The target is the F subunit of a bacterial vacuolar H+-transporting two-sector ATPase.

Target sequence: MDFYVIGDEHMVLGFGLVGIPGTIVSSGDQMLDEIKSVIEKNVKIIMVNERIADSVRDKIETMILKMDFPLVIEIPDRNGPLPDRKSLRELLKSSIGFSL

Starting antibody Fv, with each chain numbered sequentially: VH: EVQLQESGPSLVKPSQTLSLTCSVTGDALSGYAISWIRKFPGNKLEYMGYINFIGETGYHPSLKSRISITRDTSKNQYYLQLNSVTTEDTATYYCARGGIIYWGQGTSVTVSS VL: DIVLTQSPATLSVTPGDSVSLSCRASQSIDDFLHWYQQKSHESPRLLIKYASQSVSGIPSRFSGSGSGTDFTLSINSVETEDFGMYFCQQAIKELDTFGGGTKLEIK

Modelled complex:
């Protein structure tokens, strides 16, 4: 499993349309707990909703600082669920500079 | 299976530089995040610092003036250098990976005249 | 600096006893606390992560609790292989710190 989504309903359902698994959360604390669970699943990239992540960003960064995987990237609300794979690739490039 | 092995001298004289190597084997990956930890006589653990998978480092403030953590990703080797050692640097030195989940066997270093 | 204080320093028990080890932080670390076991002549082994989360391969008799400043590692029905050193470690800061350890020994 290469990708996982943690965010609001629109984000999770949107990425679900292109086959990416995810969990709907409504708070930063719920997001932290879900990241702790997802780390164990050999996931390479976790995409998190930027608005929800904002209150817990420093803790997320500390969790992953000394790990090989996963990378965590924040996805802005204004882009919401992606309508196709071209949009997904473009979001990944703009968020973290990740070269695929 | 990933394995970490520390190597280096077991005895170093005061004021010299301690140089240790952590070799990582059992995986085709390159560019690991590695931490260095030491255990003093009396079972006290000290986190010394890290180098993450993109090569950024962080050091314990009490060691910052004399510690250096570097790497050679082509060899999967990670290096600890501690300058100007004293007898208080006598310890067992460990490297660790994966948010300090996978620990090496440890190497004992004595600093003595 | 965040100081972690472990108590007791030594705990003597008979196999089959249930025990609790304490770790107290000098300031809140939320649930960013890990527990390690180190047996003689071995490297440390992660037992519990984030105060209470189980770790794959660790017997279920090990459990953790707490949040903020007060944390407990519980061992339900100690077995002979459980004797050794136990350390807590905070992970809320970039640079970790460890507690002074509790030695679990046979009575």
């Amino acid at each position: 499993m290469d990708f996982y989504v943690i965010g609001d309903e629109h984000m999770v359902l949107g990425f679900g349309l292109v086959g990416i698994p995810g969990t709907i959360v409504s708070s930063g604390d719920q997001m932290l707990d879900e990241i702790k669970s997802v780390i164990e699943k050999n996931v390479k990239i976790i995409m998190v909703n930027e608005r929800i992540a904002d209150s817990v960003r420093d803790k997320i960064e500390t969790m992953i600082l000394k790990m090989d995987f996963p990378l965590v990237i924040e996805i802005p609300d204004r882009n919401g669920p992606l309508p196709d794979r071209k949009s997904l690739r473009e979001l990944l490039k703009s968020s973290i500079g990740f070269s695929l | 299976e990933v394995q970490l092995q520390e190597s280096g001298p077991s005895l170093v004289k005061p004021s010299q530089t301690l140089s240790l190597t952590c070799s990582v084997t059992g995986d085709a990956l390159s560019g690991y995040a590695i931490s260095w930890i030491r255990k003093f006589p009396g079972n006290k653990l000290e986190y010394m610092g890290y180098i993450n998978f993109i090569g950024e480092t962080g050091y314990h403030p009490s060691l910052k003036s004399r510690i250096s953590i570097t790497r050679d990703t082509s060899k999967n080797q990670y290096y600890l250098q501690l300058n100007s050692v004293t007898t208080e640097d006598t310890a067992t030195y460990y490297c660790a990976r994966g948010g300090i989940i996978y620990w090496g066997q440890g190497t004992s270093v004595t600093v003595s005249s | 600096d965040i100081v972690l204080t472990q108590s007791p320093a030594t705990l003597s028990v008979t196999p089959g006893d249930s025990v609790s080890l304490s770790c107290r932080a000098s300031q809140s670390i939320d649930d960013f606390l890990h527990w390690y076991q180190q047996k003689s002549h071995e490297s440390p082994r992660l037992l519990i992560k984030y105060a209470s989360q189980s770790v794959s391969g660790i017997p279920s008799r090990f459990s953790g609790s707490g949040s903020g400043t007060d944390f407990t590692l519980s061992i339900n029905s100690v077995e002979t292989e459980d004797f050794g050193m136990y350390f807590c470690q905070q992970a809320i800061k970039e640079l970790d710190t460890f507690g002074g350890g509790t030695k679990l020994e046979i009575k």

All structures and binding effects described here come from computation, and none has been measured.

## Mutant 1: heavy L29→F

Heavy L29, in CDR-H1, has no steady contact with the target. Phenylalanine is predicted to be tolerated, with little change in binding. The ring rests against target F69, but this brings no evident benefit, and the starting design remains the current lead.

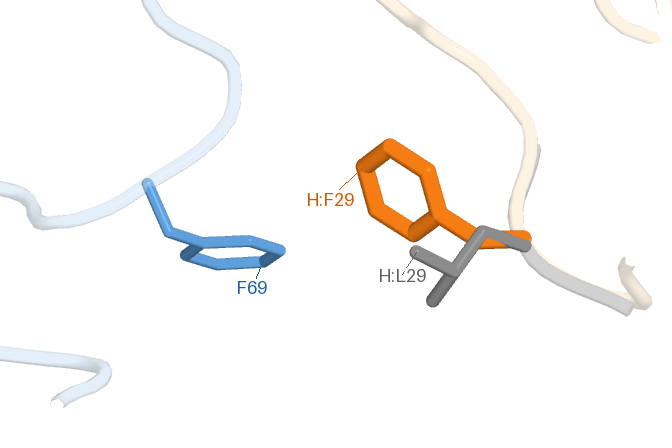
Heavy L29→F near target F69, with the old binder overlaid on the new pose; close-ups show old side chains in gray, new ones in orange and target residues in blue. In every panel, a dashed line is a polar contact in that particular model; the text counts only contacts that most of the models share.

## Mutant 2: light I92→V

Light I92, in CDR-L3, only grazes target T62. Shortening it is predicted to impair binding. Valine still grazes T62, and heavy L29 gains contact with target F69, so the contacts do not explain the loss. Isoleucine stays.

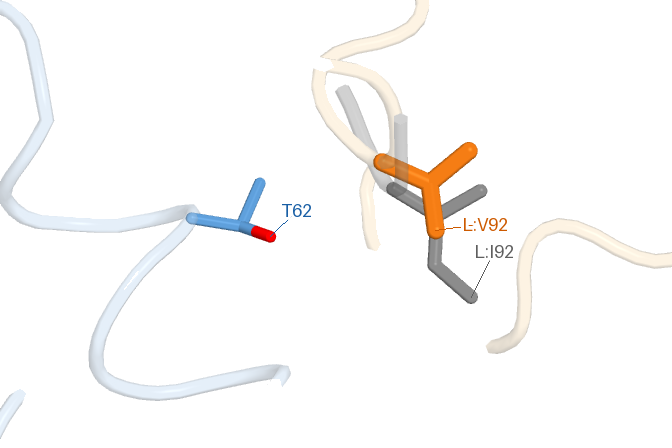
Light I92→V beside target T62.

## Mutant 3: heavy Y50→P / light D31→G

Heavy Y50, in CDR-H2, lies against target L65 and K66. Light D31, in CDR-L1, forms a salt bridge with target K36, though it also sits near the like-charged D33.

The pair is predicted to be damaging and is dropped. Neither replacement holds a steady contact, the pose shifts, and heavy A33 loses its backbone hydrogen bond to target D68. Losing the aromatic surface, the charge pair or both could be responsible.

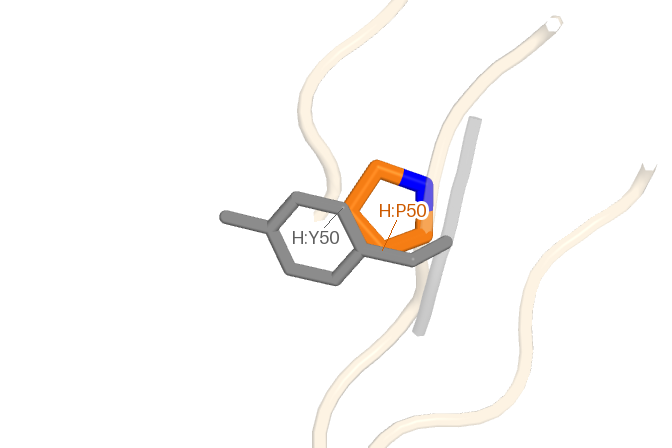
Heavy Y50→P, with the old binder overlaid on the new pose and no target residue near enough to draw.

## Mutant 4: light K93→G / light D96→F

In CDR-L3, light K93 brushes target T62 and K66, while light D96 forms a salt bridge with K66. Predicted binding is impaired, and neither edit is kept. Glycine retains the faint contacts, phenylalanine packs against K66, and heavy L29 meets target F69. The ring probably cannot make up for the lost charge, although glycine may also loosen the loop.

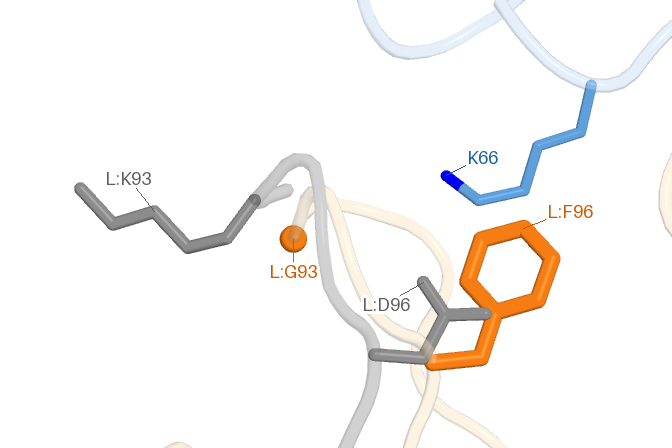
Light K93→G / light D96→F around target K66.

## Mutant 5: light D96→Q

This edit changes only the aspartate paired with target K66. It is predicted to be severely damaging, and the mutant has no reliable binding pose. Glutamine can form hydrogen bonds but is neutral, which suggests that the negative charge matters. Aspartate stays.

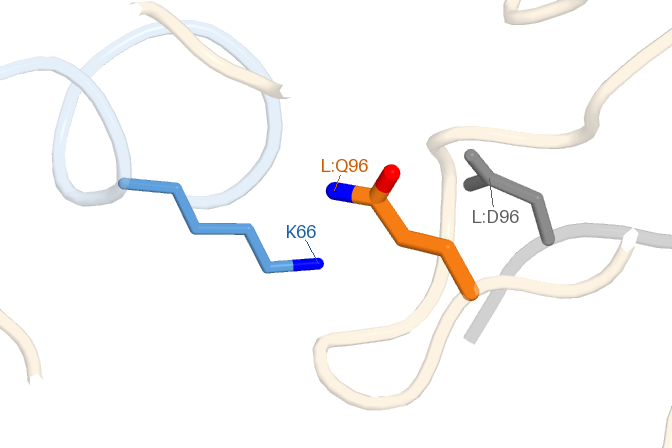
Light D96→Q and target K66.

## Mutant 6: light F32→D

Light F32, in CDR-L1, rests on the helical target residues K59 and M63. Aspartate is predicted to impair binding greatly, leaving the antibody without a dependable placement. Although a lysine is nearby, this site probably needs a broad nonpolar face against the methionine and the lysine's hydrocarbon stem. The edit is discarded.

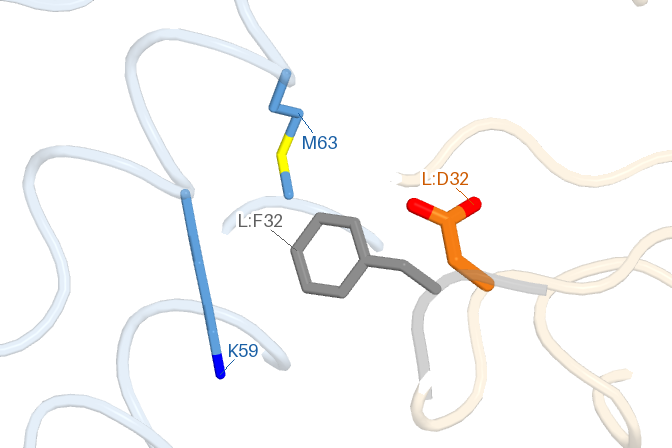
Light F32→D with target K59 and M63.

## Mutant 7: heavy Y32→R / heavy S35→T

In CDR-H1, heavy Y32 just reaches target D68, and heavy S35 just reaches target K66. Together the edits are predicted to be damaging, so the current lead stands. Arginine packs against D68 and forms a salt bridge with it, while threonine presses on K66. These added contacts do not account for the result, and neither edit can be singled out.

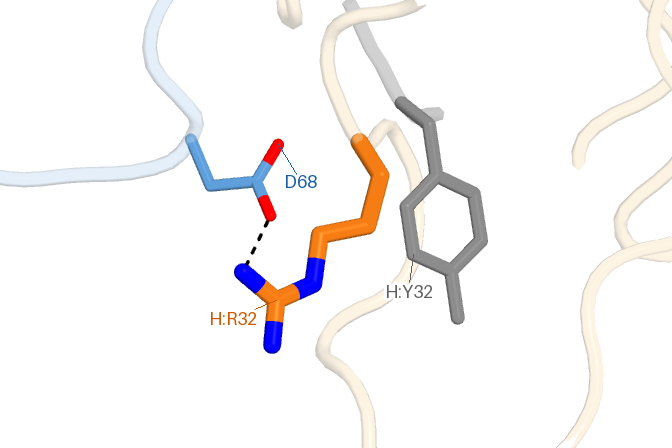
Heavy Y32→R beside target D68.

## Mutant 8: heavy F53→K

Heavy F53, in CDR-H2, packs against L71 on a target strand. Lysine is predicted to be advantageous, and this mutant becomes the current lead.

Heavy K53 keeps the L71 contact and adds hydrogen bonds to the target backbone at I64 and M67. Heavy L29 also settles against target F69. Lysine likely suits the site because its stem supplies packing while its amino group reaches backbone carbonyls, to which phenylalanine cannot donate a hydrogen bond.

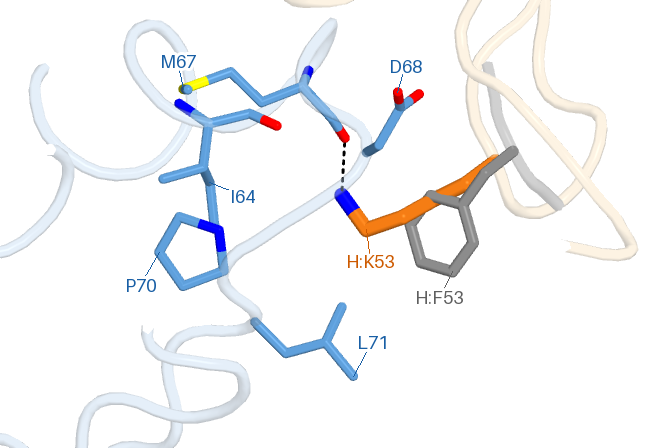
Heavy F53→K among target I64, M67, D68, P70 and L71.

## Mutant 9: heavy Y32→N / light F32→V

In the current lead, heavy Y32 lies against target D68 and light F32 against target M63. The prediction is a large impairment of binding, and both edits are dropped. Asparagine maintains the D68 contact, but valine has no steady partner. Given mutant 6, the missing light-chain ring is the likelier cause, though the effects are not separated.

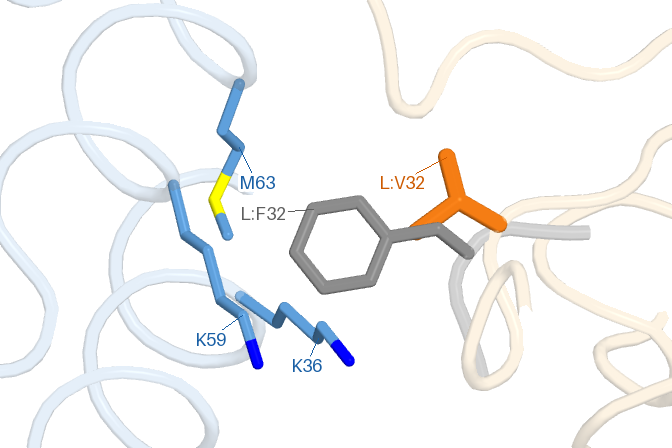
Light F32→V with target K36, K59 and M63.

## Mutant 10: heavy L29→A / light Y50→I

Heavy L29 now touches target F69, and light Y50, in CDR-L2, packs along target K36. This combination is predicted to be highly damaging and is not retained. No trustworthy pose emerges. Both edits shrink a packing side chain, so lost surface at either site could be the cause.

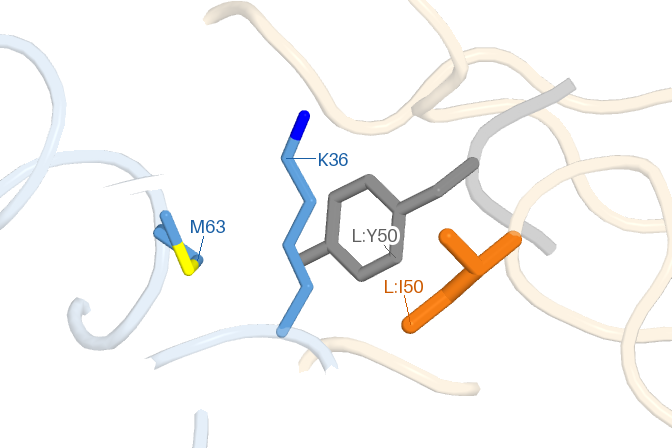
Light Y50→I with target K36 and M63.

## Mutant 11: light D96→S

Light D96 still forms its salt bridge with target K66. Serine is predicted to impair binding, so aspartate is kept. The short, neutral side chain makes only glancing contact with K66. All three replacements tried here remove the charge and accompany a predicted loss, pointing to the salt bridge as an anchor.

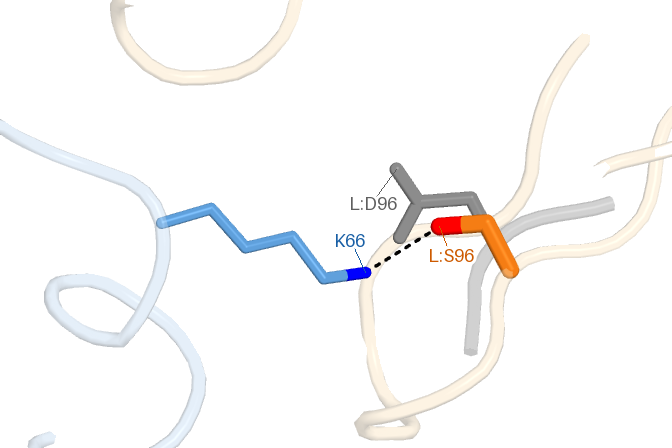
Light D96→S beside target K66.

## Mutant 12: heavy Y32→H / heavy G98→N

Heavy Y32 rests against target D68, while heavy G98, in CDR-H3, skims target K66 and M67. The pair is predicted to improve binding, and both edits enter the current lead.

Histidine preserves the packing on D68 and adds a hydrogen bond to it, while asparagine lightly touches K66, M67 and D68. The compact ring may position a donor well for the carboxylate. However, arginine also bonded to D68 in mutant 7 without a predicted gain, and the asparagine's share is unknown.

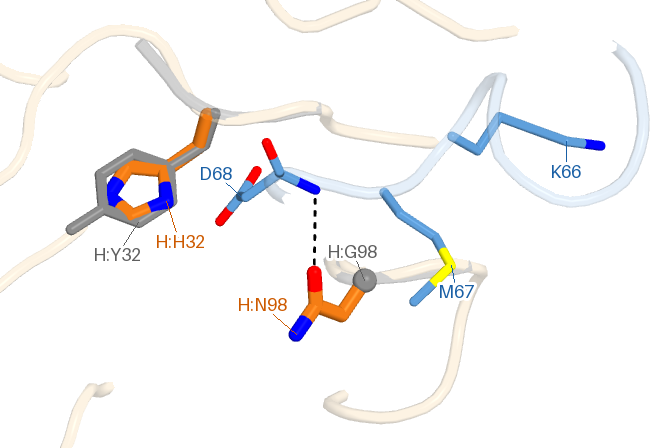
Heavy Y32→H / heavy G98→N near target K66, M67 and D68.

## Mutant 13: heavy H32→I / light F32→I

Heavy H32 packs against target D68 and hydrogen-bonds to it, and light F32 covers target K59 and M63. Two isoleucines are predicted to be very damaging, and neither is adopted. The heavy-chain one keeps the packing but cannot form the hydrogen bond, while the light-chain one loses steady contact. Either loss may contribute, but as in mutant 9, a branched aliphatic side chain seems unable to fill the phenylalanine's place.

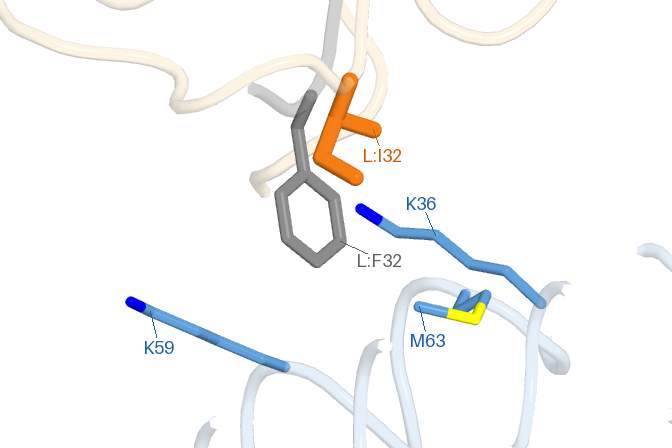
Light F32→I with target K36, K59 and M63.

## Mutant 14: light Q53→M / light L95→I

Light Q53, in CDR-L2, grazes target K36, and light L95, in CDR-L3, has no steady target contact. The combination is predicted to be advantageous and is carried forward in the current lead.

Methionine packs against K36, and isoleucine brushes target K66. Elsewhere, heavy framework Y47 gains contact with K66, and light Y50 with target M63. Closer nonpolar packing around the two lysines is a plausible reason, though neither edit can be credited alone.

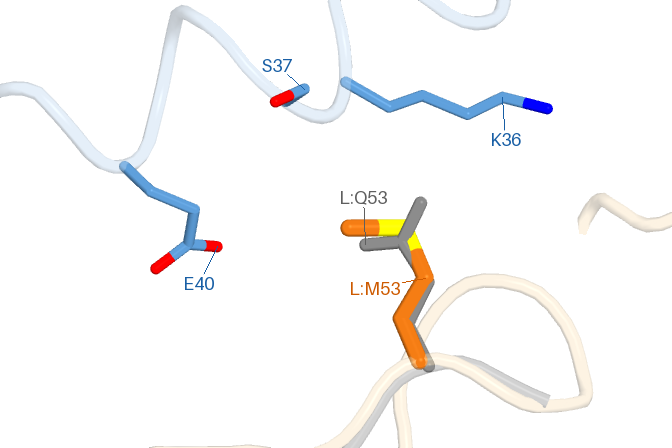
Light Q53→M near target K36, S37 and E40.

## Mutant 15: heavy G99→A

Heavy G99, in CDR-H3, makes a backbone-to-backbone hydrogen bond with target K66. Alanine is predicted to be tolerated, without a clear gain, so glycine stays. The bond survives, presumably because it needs no side chain and a methyl group fits. Heavy L29 also picks up contact with target D68.

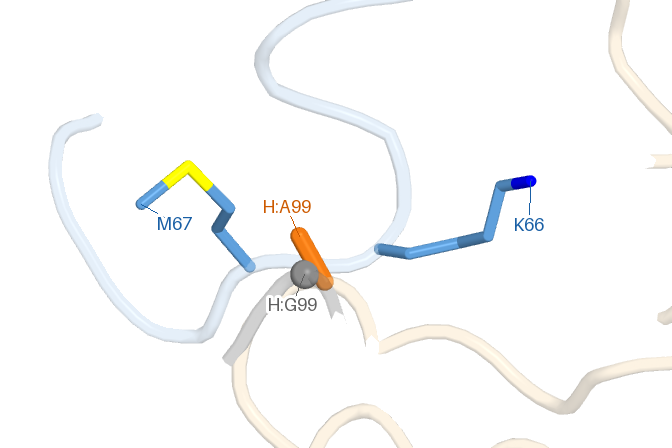
Heavy G99→A beside target K66 and M67.

## Mutant 16: heavy I54→A

Heavy I54, in CDR-H2, holds no steady contact with the target. Predicted binding is essentially unchanged, and the current lead stands. Alanine likewise finds no partner. Neighboring heavy K53 loses its hydrogen bond to target M67 and its packing on target L71, suggesting that these particular contacts can be spared.

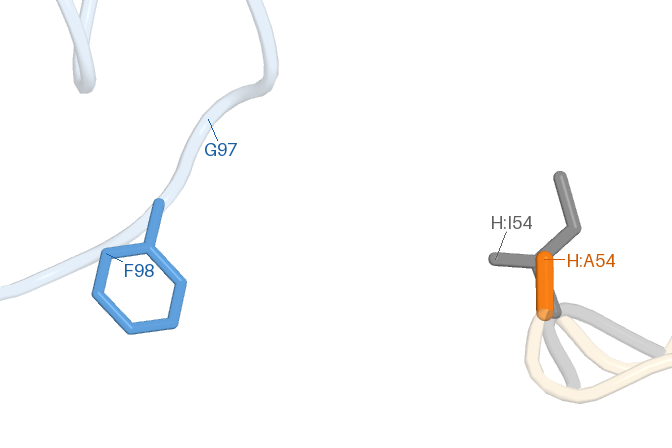
Heavy I54→A with target G97 and F98.

## Mutant 17: heavy G31→S / heavy N52→S

Heavy G31, in CDR-H1, and heavy N52, in CDR-H2, make marginal contact with target D68 and L65, respectively. The pair is predicted to be tolerated but offers no advantage and is not kept. Both serines remain peripheral. Heavy N98 gains a backbone-to-backbone hydrogen bond with target K66, perhaps offsetting heavy K53's loss of contact with target M67 and L71.

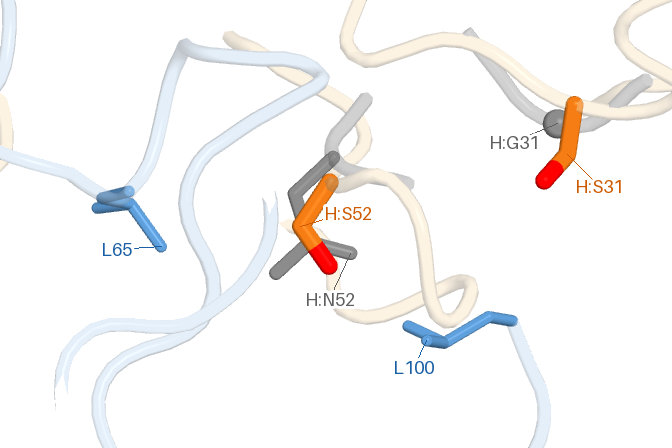
Heavy G31→S / heavy N52→S with target L65 and L100.

## Mutant 18: heavy G31→S

Here the glycine that skims target D68 is changed alone. The edit is predicted to leave binding about the same, and glycine is retained. Serine touches D68 just as lightly, so its hydroxyl apparently finds little to do.

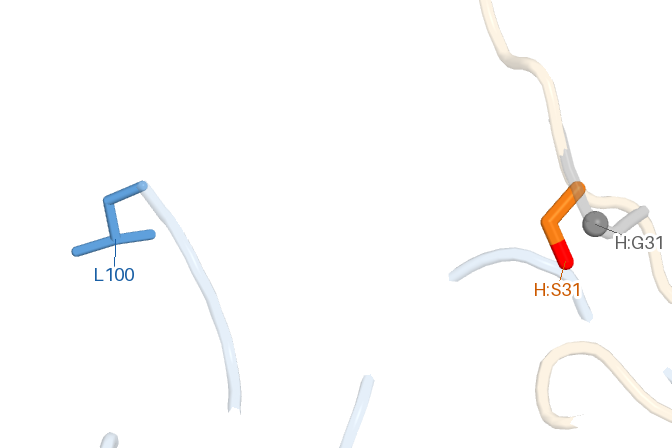
Heavy G31→S with target L100.

## The resulting design

Mutant 14 is the best design overall, carrying heavy Y32→H / heavy F53→K / heavy G98→N / light Q53→M / light L95→I. It is predicted to bind far better than the starting antibody, and its interface is modelled with confidence.

Final sequence: VH: EVQLQESGPSLVKPSQTLSLTCSVTGDALSGHAISWIRKFPGNKLEYMGYINKIGETGYHPSLKSRISITRDTSKNQYYLQLNSVTTEDTATYYCARNGIIYWGQGTSVTVSS VL: DIVLTQSPATLSVTPGDSVSLSCRASQSIDDFLHWYQQKSHESPRLLIKYASMSVSGIPSRFSGSGSGTDFTLSINSVETEDFGMYFCQQAIKEIDTFGGGTKLEIK

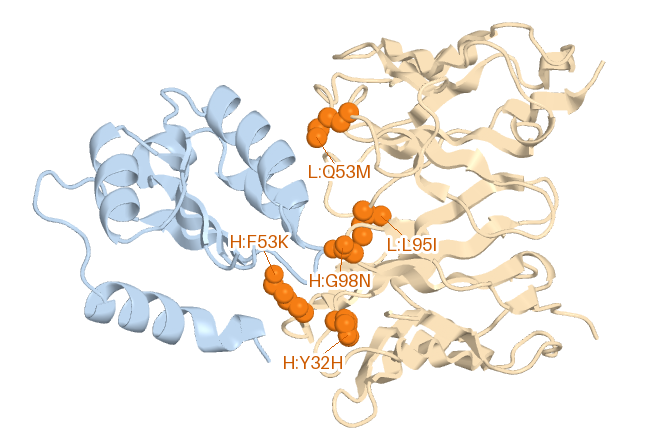
The final complex, with the target in pale blue, the binder in pale orange and side chains that differ from the start as orange spheres.

## What the target favors

The predictions favor a binder that surrounds the target loop at K66–D68. Target K66 calls for a carboxylate at light 96, and also receives packing from heavy Y47 and Y50 and backbone hydrogen bonds from heavy G99 and light E94. Target D68 pairs with heavy R97 and the backbone of heavy A33, with histidine at heavy 32 favored alongside asparagine at heavy 98. At heavy 53, lysine is preferred to phenylalanine, probably as a long donor that reaches the target backbone.

On the target helices, the predictions favor an aromatic ring at light 32 against K59 and M63, nonpolar packing on K36 from light Y50 and M53, and isoleucine over valine at light 92. Light D30, D31 and K49 form salt bridges with target K59, K36 and E40, respectively, though their individual worth is untested.

The clearest things to avoid are neutralizing light D96 and replacing light F32 with a smaller or charged residue. Losing the tyrosine at position 50 of either chain also looks risky, on the evidence of paired edits. Small changes at heavy 31, 52, 54 and 99 are predicted to matter little, and an added contact alone does not ensure a predicted gain.